A tryptophan on a β-strand, close to a helix bearing phenylalanine and isoleucine, marked the site addressed in the FDX-ACB domain of the phenylalanine–tRNA ligase beta subunit from Mycoplasmoides gallisepticum. The binder was a nanobody. All structures and binding effects described here were inferred by computation, and none was observed experimentally.

Target sequence: DHYQEVTRDITFQLKNEVDFNSFINVINSFNKLSKWEIISIFDATNQIDTNKTYQPTKYTVRCYLKQGDKTYTTKEINQIFDELIDLMKTKQILI

Starting nanobody: QVQLVESGGGLVQPGGSLRLSCAASGFTSSSGVMGWFRQDPGKEREFVAALVLSSGSTAYADSVKGRFTISRDNAKNTLYLQMNNPKPEDTAVYYCARIDSGSSSSGGPGKLYWGQGTQVTVSS

A model of the two together, with the target as the first chain:
Amino acid sequence: DHYQEVTRDITFQLKNEVDFNSFINVINSFNKLSKWEIISIFDATNQIDTNKTYQPTKYTVRCYLKQGDKTYTTKEINQIFDELIDLMKTKQILI
Amino acid sequence: QVQLVESGGGLVQPGGSLRLSCAASGFTSSSGVMGWFRQDPGKEREFVAALVLSSGSTAYADSVKGRFTISRDNAKNTLYLQMNNPKPEDTAVYYCARIDSGSSSSGGPGKLYWGQGTQVTVSS
């Protein structure tokens, strides 16, 4: 039997074509994932009664970790996804 | 051979309505996001609305909320943008877009696909 599949859901703010292109380039180049898919989107409502500001649309991406020849520890898994998050931040993609 | 073809653009009066269509063909995945972007000359394409194919989840740019509605017809593999109460500021080329999921094994890397665009002009 194989190790249980590891997934993490990460939400990114993507407001325009530049953000989408950057997201696609980073996540495609991140070779530790076997699969990724956008599973939901959410936007902020246009509210003025609470002094809220407009926010970019949020996209929740389910990221599937490549199966290795060992079971990753929680710390190892977190480090892998911290690396992905850091790469997204270098391209100015907010979480 | 994947293809996105927009239609339904044209001239519309403020306060009227217009419905854009995007016919999708050649896509093998049932997952991903389809949406609408628009572009003024000399600027980046800006988000208008999107719909997640698997869940039906939708989102809209703040500037169009309450006026535009994104929907789809799965039987015809067609995405719609219903534009109600358009304003002169909505004048732009509107593009259908699709974001496919990525897989290292079978589906290949995720991609962002664009249609050729359809002009919408809201008279002043």
């Amino acid at each position: 039997d194989h190790y249980q599949e590891v997934t993490r859901d990460i939400t990114f703010q993507l407001k325009n074509e530049v953000d989408f292109n950057s997201f696609i380039n980073v996540i495609n180049s991140f070779n530790k994932l076997s699969k990724w898919e956008i599973i939901s989107i959410f936007d902020a409502t246009n509210q003025i009664d609470t002094n809220k500001t407009y926010q970019p649309t949020k996209y929740t991406v389910r990221c599937y970790l490549k199966q290795g020849d060992k079971t990753y520890t929680t710390k190892e898994i977190n480090q892998i996804f911290d690396e992905l998050i850091d790469l997204m931040k270098t391209k100015q993609i907010l979480i | 051979q994947v293809q996105l073809v927009e239609s339904g653009g044209g001239l519309v009066q403020p306060g009227g309505s217009l419905r854009l269509s995007c016919a999708a063909s050649g896509f093998t995945s049932s997952s991903g996001v389809m949406g609408w972007f628009r572009q003024d000359p000399g600027k980046e394409r800006e988000f208008v609305a999107a719909l997640v194919l698997s869940s039906g989840s939708t989102a809209y740019a703040d500037s169009v909320k309450g006026r535009f509605t994104i929907s789809r017809d799965n039987a015809k593999n067609t995405l719609y943008l219903q534009m109600n109460n358009p304003k002169p500021e909505d004048t732009a080329v509107y593009y259908c877009a699709r974001i496919d999921s990525g897989s290292s094994s079978s589906g290949g890397p995720g991609k962002l696909y664009w249609g050729q665009g359809t002009q919408v002009t809201v008279s002043s």

Residues were numbered sequentially along each chain, without an antibody numbering scheme. In the starting model, the nanobody's CDR3 made backbone hydrogen bonds to target Ser34, Trp36 and Asn28, while CDR2 lay along target Ile39 to Ile41. Framework residues Arg45 and Lys65 formed salt bridges with target Glu17 and Asp43. All mutations were in the nanobody. Each mutant was compared with the parent, the best design up to that point, and its mutations were carried forward only where stated.

Ala50Asp altered a CDR2 residue that lightly contacted target Ile41 and Tyr59. The mutant was predicted to bind worse. The aspartate rested against Ile41 and hydrogen-bonded to Tyr59, but that bond probably did not repay the cost of removing water from a carboxylate beside a hydrophobic side chain.

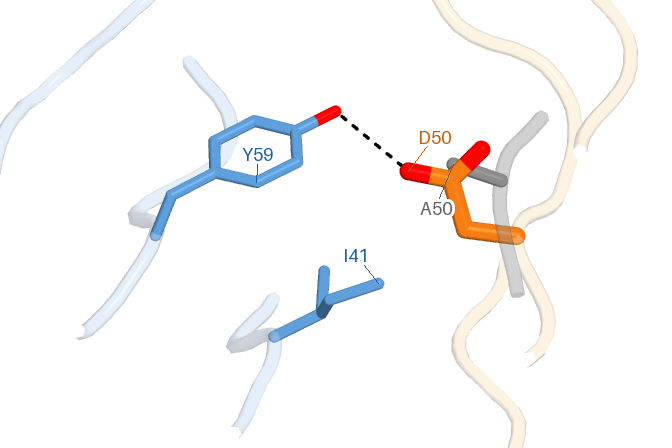
Ala50Asp is shown with target Ile41 and Tyr59, with the old side chain in gray, the new one in orange and target residues in blue, as in all close-ups. These views use one predicted model apiece and draw its polar contacts as dashes; a bond that most other predictions lack is treated as absent in the text.

Ser57Ile/Gly110Phe replaced a CDR2 serine hydrogen-bonded to the backbone of target Ile41 and a CDR3 glycine whose backbone bonded to target Asn28. A much weaker binder was expected, and the complex could not be modelled reliably. Isoleucine lacks the serine hydroxyl, and phenylalanine may have crowded the space near Asn28, but the two effects were not separated.

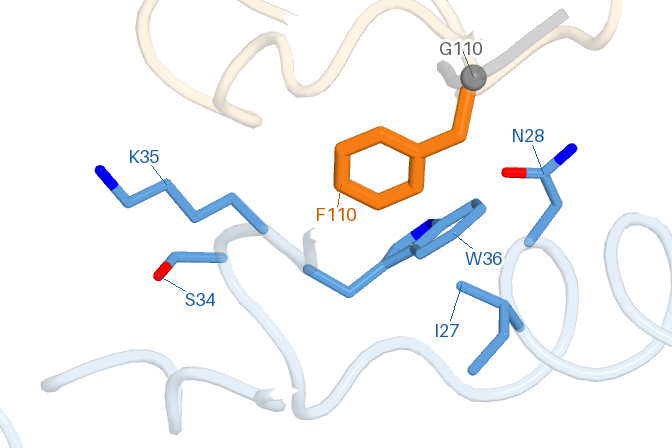
Gly110Phe is shown with target Ile27, Asn28, Ser34, Lys35 and Trp36.

Gly102Trp/Gly110Ser gave side chains to two CDR3 glycines that made backbone hydrogen bonds to target Trp36 and Asn28, respectively. The modelled interface improved, and this mutant became the parent. Both bonds survived. Trp102 lay across target Ser34, Lys35 and Trp36, Ser110 touched Trp36, and neighbouring Ser103 reached Lys35, although Ser104 lost a hydrogen bond to the backbone of target Ser34. The pair seemed to add buried surface while preserving the loop's backbone pairing.

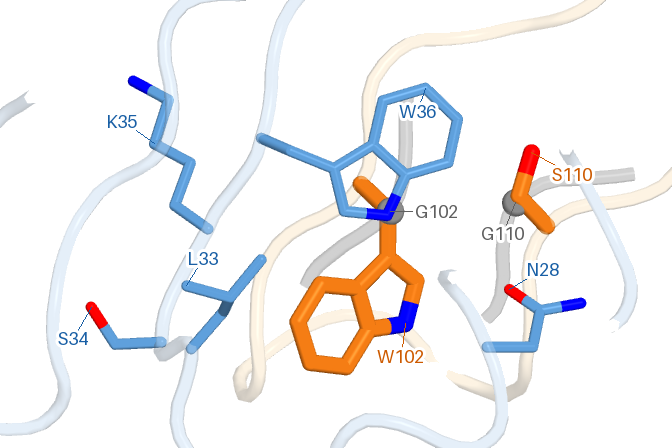
Gly102Trp/Gly110Ser is shown with target Asn28 and Leu33 to Trp36.

Val52Phe/Trp102Gly enlarged the CDR2 valine that sat against target Ile38 to Ile41 and removed the indole covering target Ser34 to Trp36. The combination was predicted to be severely damaging, leaving the binding mode uncertain. Because the starting design had docked with Gly102, the rigid phenyl ring at 52 was a plausible source of crowding, compounded by the loss of the tryptophan's contacts.

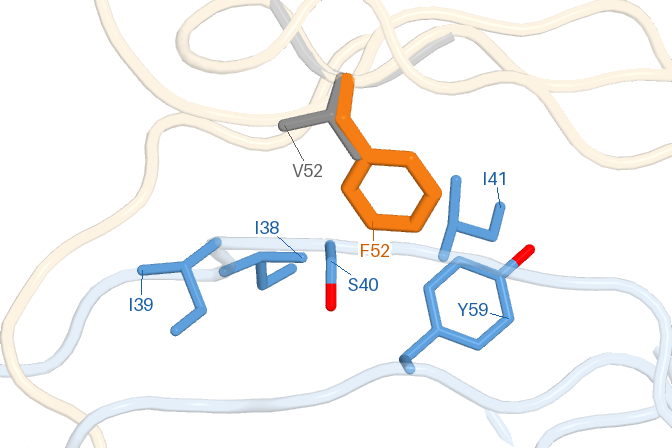
Val52Phe is shown on the parent's pose with target Ile38 to Ile41 and Tyr59.

In Ser31Leu/Asp100Ser/Pro109Gly, the original CDR1 serine had grazed target Glu37, while in CDR3 the aspartate had grazed target Trp36 and the proline had rested on target Asn28. The modelled interface deteriorated sharply. Leu31 and Ser100 remained peripheral, and Gly109 made no persistent contact. Ser110 gained a hydrogen bond to Trp36, but Trp102 lost target Ser34 and Ala59 lost target Phe42. Exchanging proline for glycine may have loosened CDR3, although that mutation was not tested alone.

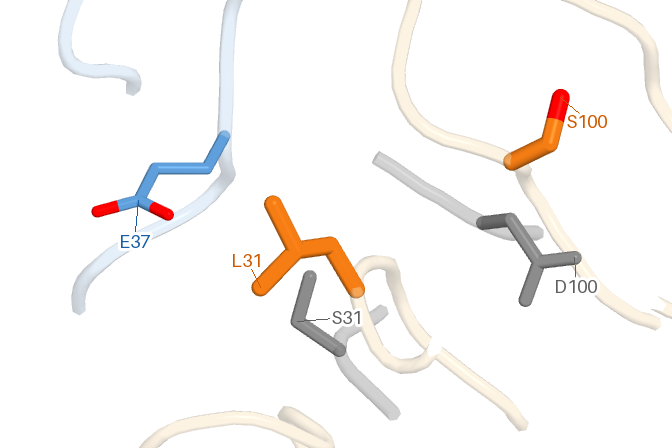
Ser31Leu and Asp100Ser are shown with target Glu37.

Val33Pro/Ser104Tyr/Leu112Ile changed a CDR1 valine lying against target Ile38, a CDR3 serine paired through its backbone with target Ser34, and a CDR3 leucine at the margin of target Phe20 and Asn21. This mutant was predicted to bind far worse, and no dependable complex emerged. Proline's missing amide hydrogen, tyrosine's bulk or isoleucine's branching near the backbone could each have disturbed the loops.

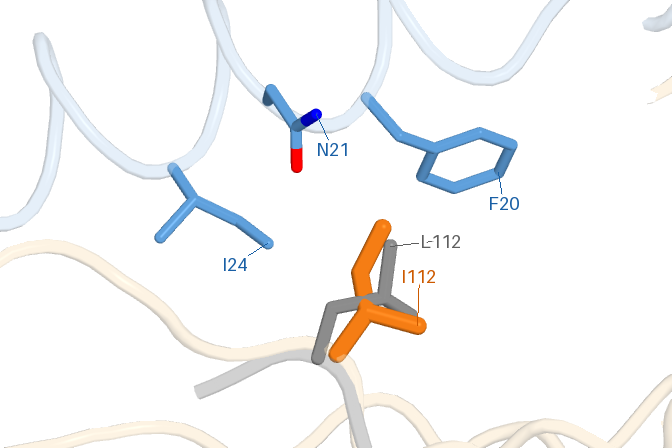
Leu112Ile is shown on the parent's pose with target Phe20, Asn21 and Ile24.

Leu112Phe changed only the leucine that brushed Phe20 and Asn21 on the target helix. It was predicted to be strongly damaging. The new ring did engage target Phe20 and Ile24, while Ala59, across the interface, lost target Phe42. The contacts did not readily explain so large a penalty, though the ring may have shifted the nanobody's seating.

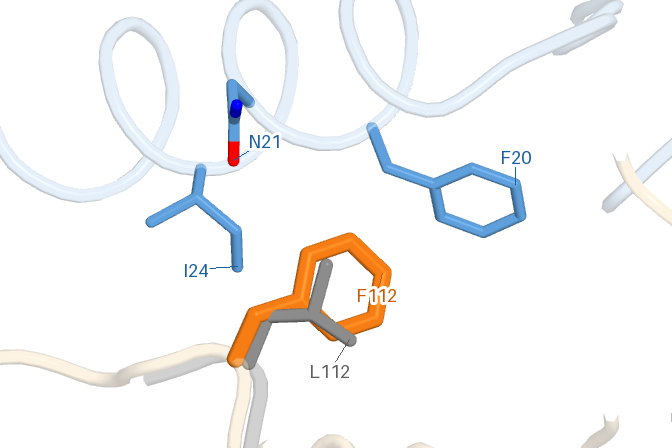
Leu112Phe is shown with target Phe20, Asn21 and Ile24.

Ser110Thr/Leu112Ala added a methyl group to the residue adjoining target Asn28 and Trp36 and truncated the leucine near target Phe20 and Asn21. The result was expected to be a far weaker binder, and its placement was unresolved. Threonine may have fitted poorly beside Trp36, or the leucine may have supported CDR3 in a way its sparse target contacts did not reveal.

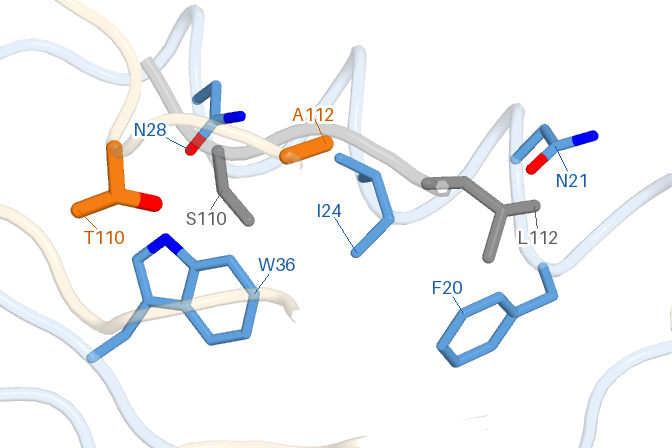
Ser110Thr/Leu112Ala is shown with target Phe20, Asn21, Ile24, Asn28 and Trp36.

Thr58Ser removed a methyl group from a CDR2 residue in marginal contact with target Ile41 and Phe42. The mutation was predicted to be tolerated, with no clear gain, and was not retained. Serine still grazed Ile41, suggesting that the methyl contributed little.

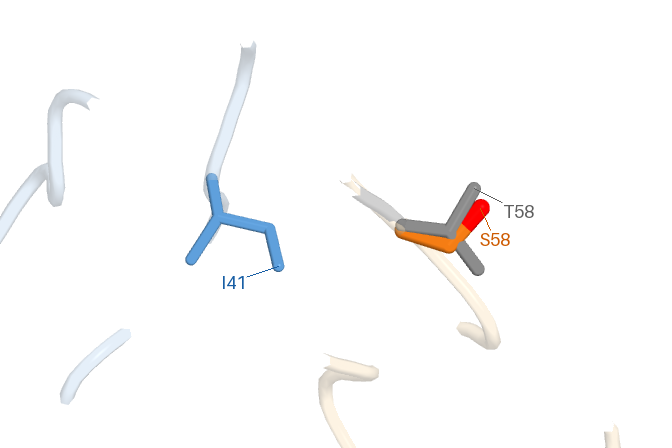
Thr58Ser is shown with target Ile41.

Ser31Thr/Ala50Lys/Leu112Val involved three residues with only slight contacts, to target Glu37, to Ile41 and Tyr59, and to Phe20 and Asn21, respectively. Predicted binding was far worse, and the model gave no trustworthy arrangement. Like aspartate before it, lysine put a charge beside Ile41, which may have been costly, but the shortened residue at 112 was also a candidate.

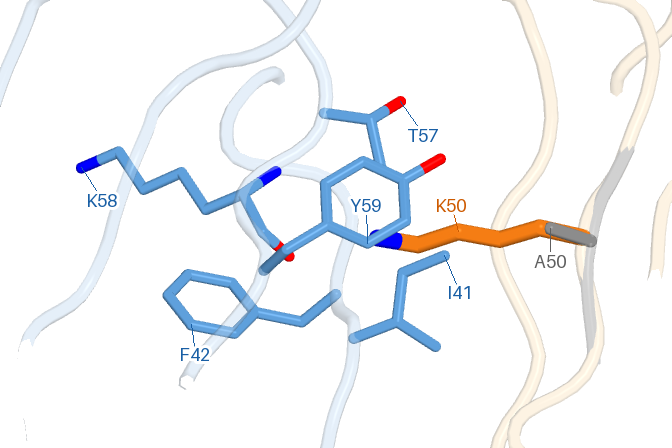
Ala50Lys is shown on the parent's pose with target Ile41, Phe42, Thr57, Lys58 and Tyr59.

Ala59Gly/Ile99Val/Ser104Gly trimmed three side chains. In the parent, Ala59 of CDR2 met target Ile41 and Phe42, Ile99 of CDR3 met target Ile24 and Trp36, and Ser104 lay against target Ser34. The mutant was predicted to bind better and became the new parent. Val99 kept Ile24, Gly104 kept the backbone bond to Ser34, and Gly59 only skimmed target Ile41, Asp43 and Thr57. Ser57 gained contact with target Ser40, while Arg45 no longer lay closely against target Glu17. Smaller residues may have let the loops settle more comfortably, but no single mutation could be credited.

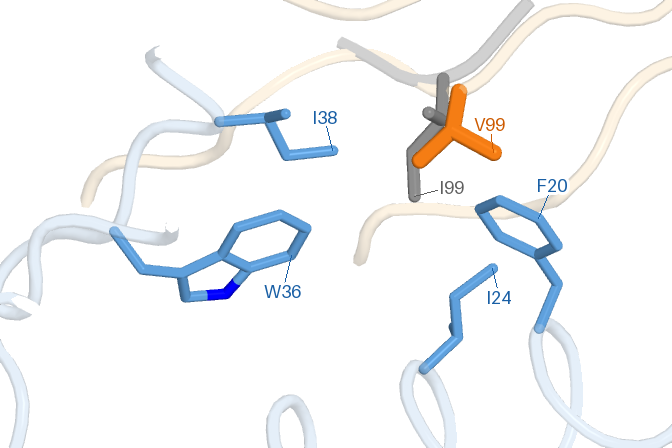
Ile99Val is shown with target Phe20, Ile24, Trp36 and Ile38.

Val52Leu/Gly104Ser/Ser110Gly lengthened the side chain facing target Ile38 to Ile41 and restored the starting residues at the positions bonded to target Ser34 and Asn28. The modelled interface was essentially unchanged in quality, so the parent was kept. Leu52 covered the same stretch as valine and both backbone bonds persisted, but residue 110 no longer touched target Trp36. Elsewhere, Val33 gained target Ile41, and Glu44 and Arg45 settled against target Val18 and Glu17, while hydrogen bonds from Ser31 to target Glu37 and from Ser55 to target Ile39 disappeared. Gains and losses may have cancelled.

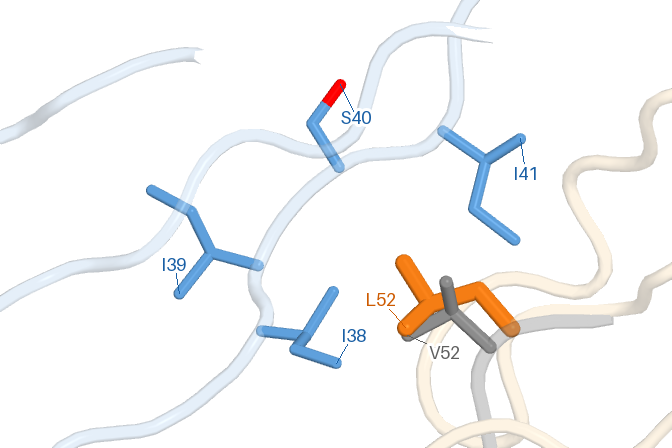
Val52Leu is shown with target Ile38 to Ile41.

Ser57Tyr replaced the serine that touched target Ser40 and hydrogen-bonded to the backbone of target Ile41. The mutant was predicted to bind about as well as the parent and was not adopted. Tyrosine lost the bond but still lay against Ser40, so either the bond was dispensable or the ring compensated for it.

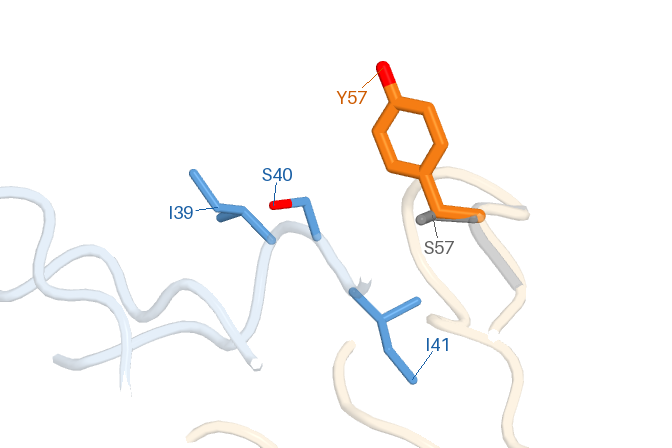
Ser57Tyr is shown with target Ile39, Ser40 and Ile41.

Ser57Ile, now made alone, replaced the same serine beside target Ser40 and Ile41. A weaker binder was expected. Isoleucine made only glancing contact with target Ile39 to Ile41. Val52 lost target Ile38 and Ser55 lost its bond to the Ile39 backbone, although Glu44 gained one to target Asn16. Since tyrosine had also forfeited the serine's hydrogen bond, a poor fit of the β-branched side chain was the likelier cause. The milder penalty here suggested that Gly110Phe had contributed to the earlier double mutant's decline, although the parents differed.

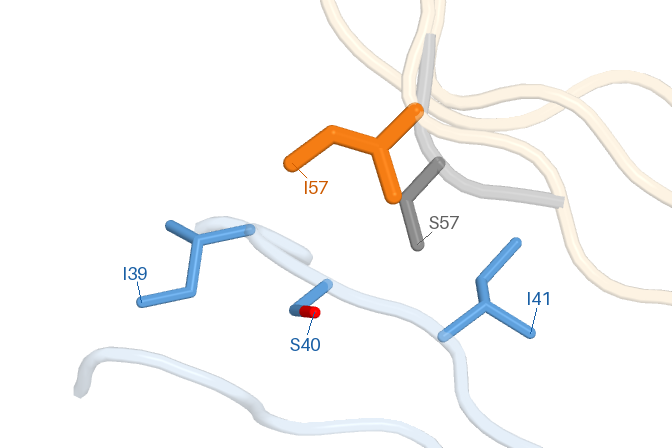
Ser57Ile is shown with target Ile39, Ser40 and Ile41.

Val52Leu was next made alone, at the valine spanning target Ile38 to Ile41. It was predicted to be advantageous and was carried forward. Leucine met the same residues, Val33 gained target Ile41 and Arg45 regained close contact with target Glu17. Ser31 and Ser55 again lost their hydrogen bonds, and Ser57 lost target Ser40. The longer aliphatic chain probably filled this isoleucine-rich surface more fully. In retrospect, Gly104Ser and Ser110Gly together appeared to have offset its benefit.

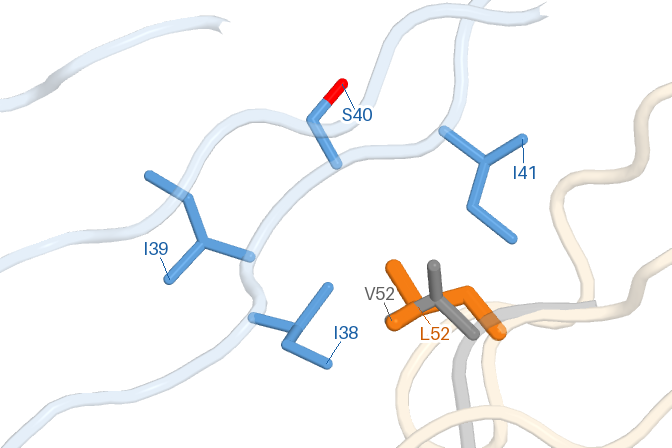
The single mutation Val52Leu is shown with target Ile38 to Ile41.

Val99Gln/Ser101Val changed a CDR3 valine resting on target Ile24 and a serine that touched target Glu37 and hydrogen-bonded to the backbone of target Ile38. The modelled interface deteriorated greatly, and the nanobody could not be positioned with confidence. The pair put a polar amide against a hydrophobic patch and removed a bonding hydroxyl, either of which could have been responsible.

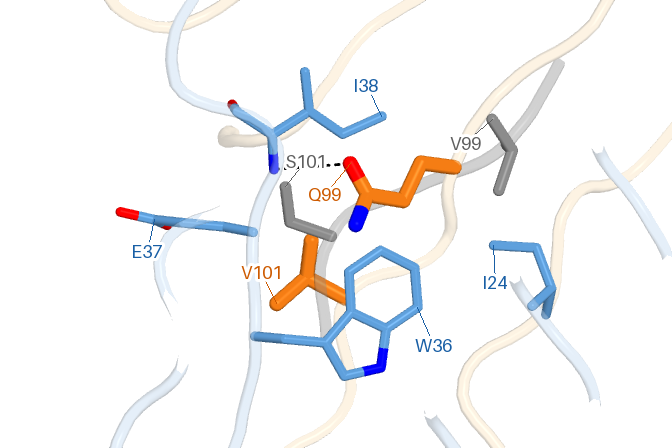
Val99Gln/Ser101Val is shown with target Ile24, Trp36, Glu37 and Ile38.

Leu52Ala/Gly59Asp/Ser110Glu shortened the leucine on target Ile38 to Ile41 and introduced acids at the glycine near target Ile41, Asp43 and Thr57 and at the serine beside target Asn28 and Trp36. The mutant was predicted to bind much worse, with no credible docking geometry. Lost hydrophobic contact, repulsion between Asp59 and target Asp43, and burial of a glutamate beside Trp36 were all plausible contributors.

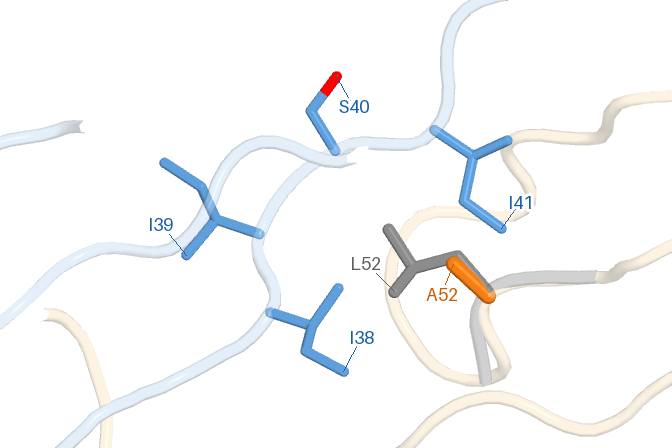
Leu52Ala is shown on the parent's pose with target Ile38 to Ile41.

Ser31Asn/Leu112Thr altered residues that lightly touched target Glu37 and Ile38, and target Phe20 and Asn21, respectively. A far weaker binder was expected, and the complex remained ill-defined. Threonine is shorter and more polar than leucine and may have suited the surroundings of Phe20 poorly, although a contribution from Asn31 could not be excluded.

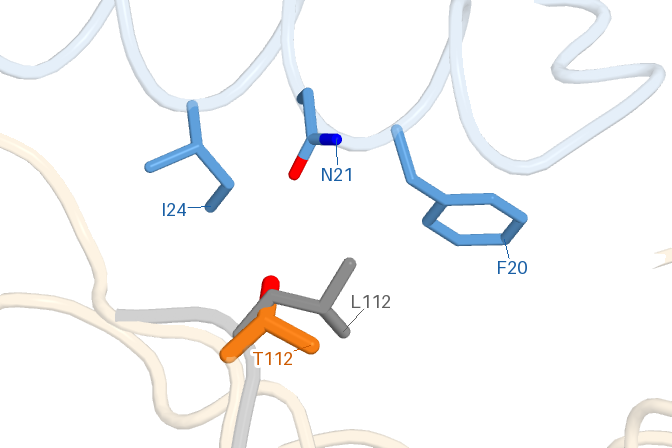
Leu112Thr is shown on the parent's pose with target Phe20, Asn21 and Ile24.

The best design overall carried Val52Leu/Ala59Gly/Ile99Val/Gly102Trp/Ser104Gly/Gly110Ser. It was predicted to bind far better than the starting nanobody, and its interface was modelled with confidence.

Final nanobody: QVQLVESGGGLVQPGGSLRLSCAASGFTSSSGVMGWFRQDPGKEREFVAALLLSSGSTGYADSVKGRFTISRDNAKNTLYLQMNNPKPEDTAVYYCARVDSWSGSSGGPSKLYWGQGTQVTVSS

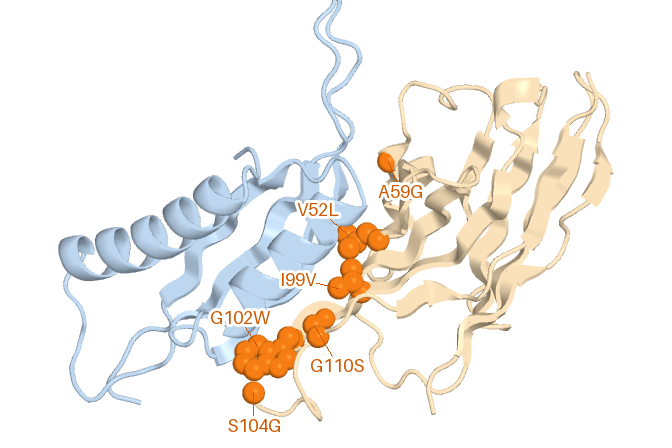
The final complex is shown with the target in pale blue, the nanobody in pale orange and side chains that differ from the start as orange spheres.

Taken together, the predictions favored a binder whose CDR3 backbone bonded to target Ser34, Trp36 and Asn28. Tryptophan at 102 and serine at 110, introduced together, covered the surface around Trp36, while Ser101 bonded to the Ile38 backbone and Pro109 rested on Asn28. The target's hydrophobic surfaces were best met by aliphatic residues: leucine at 52 along Ile38 to Ile41, valine at 33 beside it, and valine at 99 against Ile24. Small residues at 59, 99 and 104 were favored as a group. Framework residues completed the interface, with Phe37 against target Phe20, Arg45 and Trp114 at target Glu17, and Tyr60 and Lys65 at target Asp43.

The predictions disfavored aspartate at 50 and isoleucine at 57, whereas tyrosine at 57 and serine at 58 were tolerated. Lysine at 50, phenylalanine or alanine at 52, and anything larger than serine at 110 appeared only in combinations predicted to bind far worse, so they warranted caution without being individually implicated. Leu112 was best left in place despite its slight contacts: every mutant that replaced it was predicted to bind far worse, although only phenylalanine was tested alone.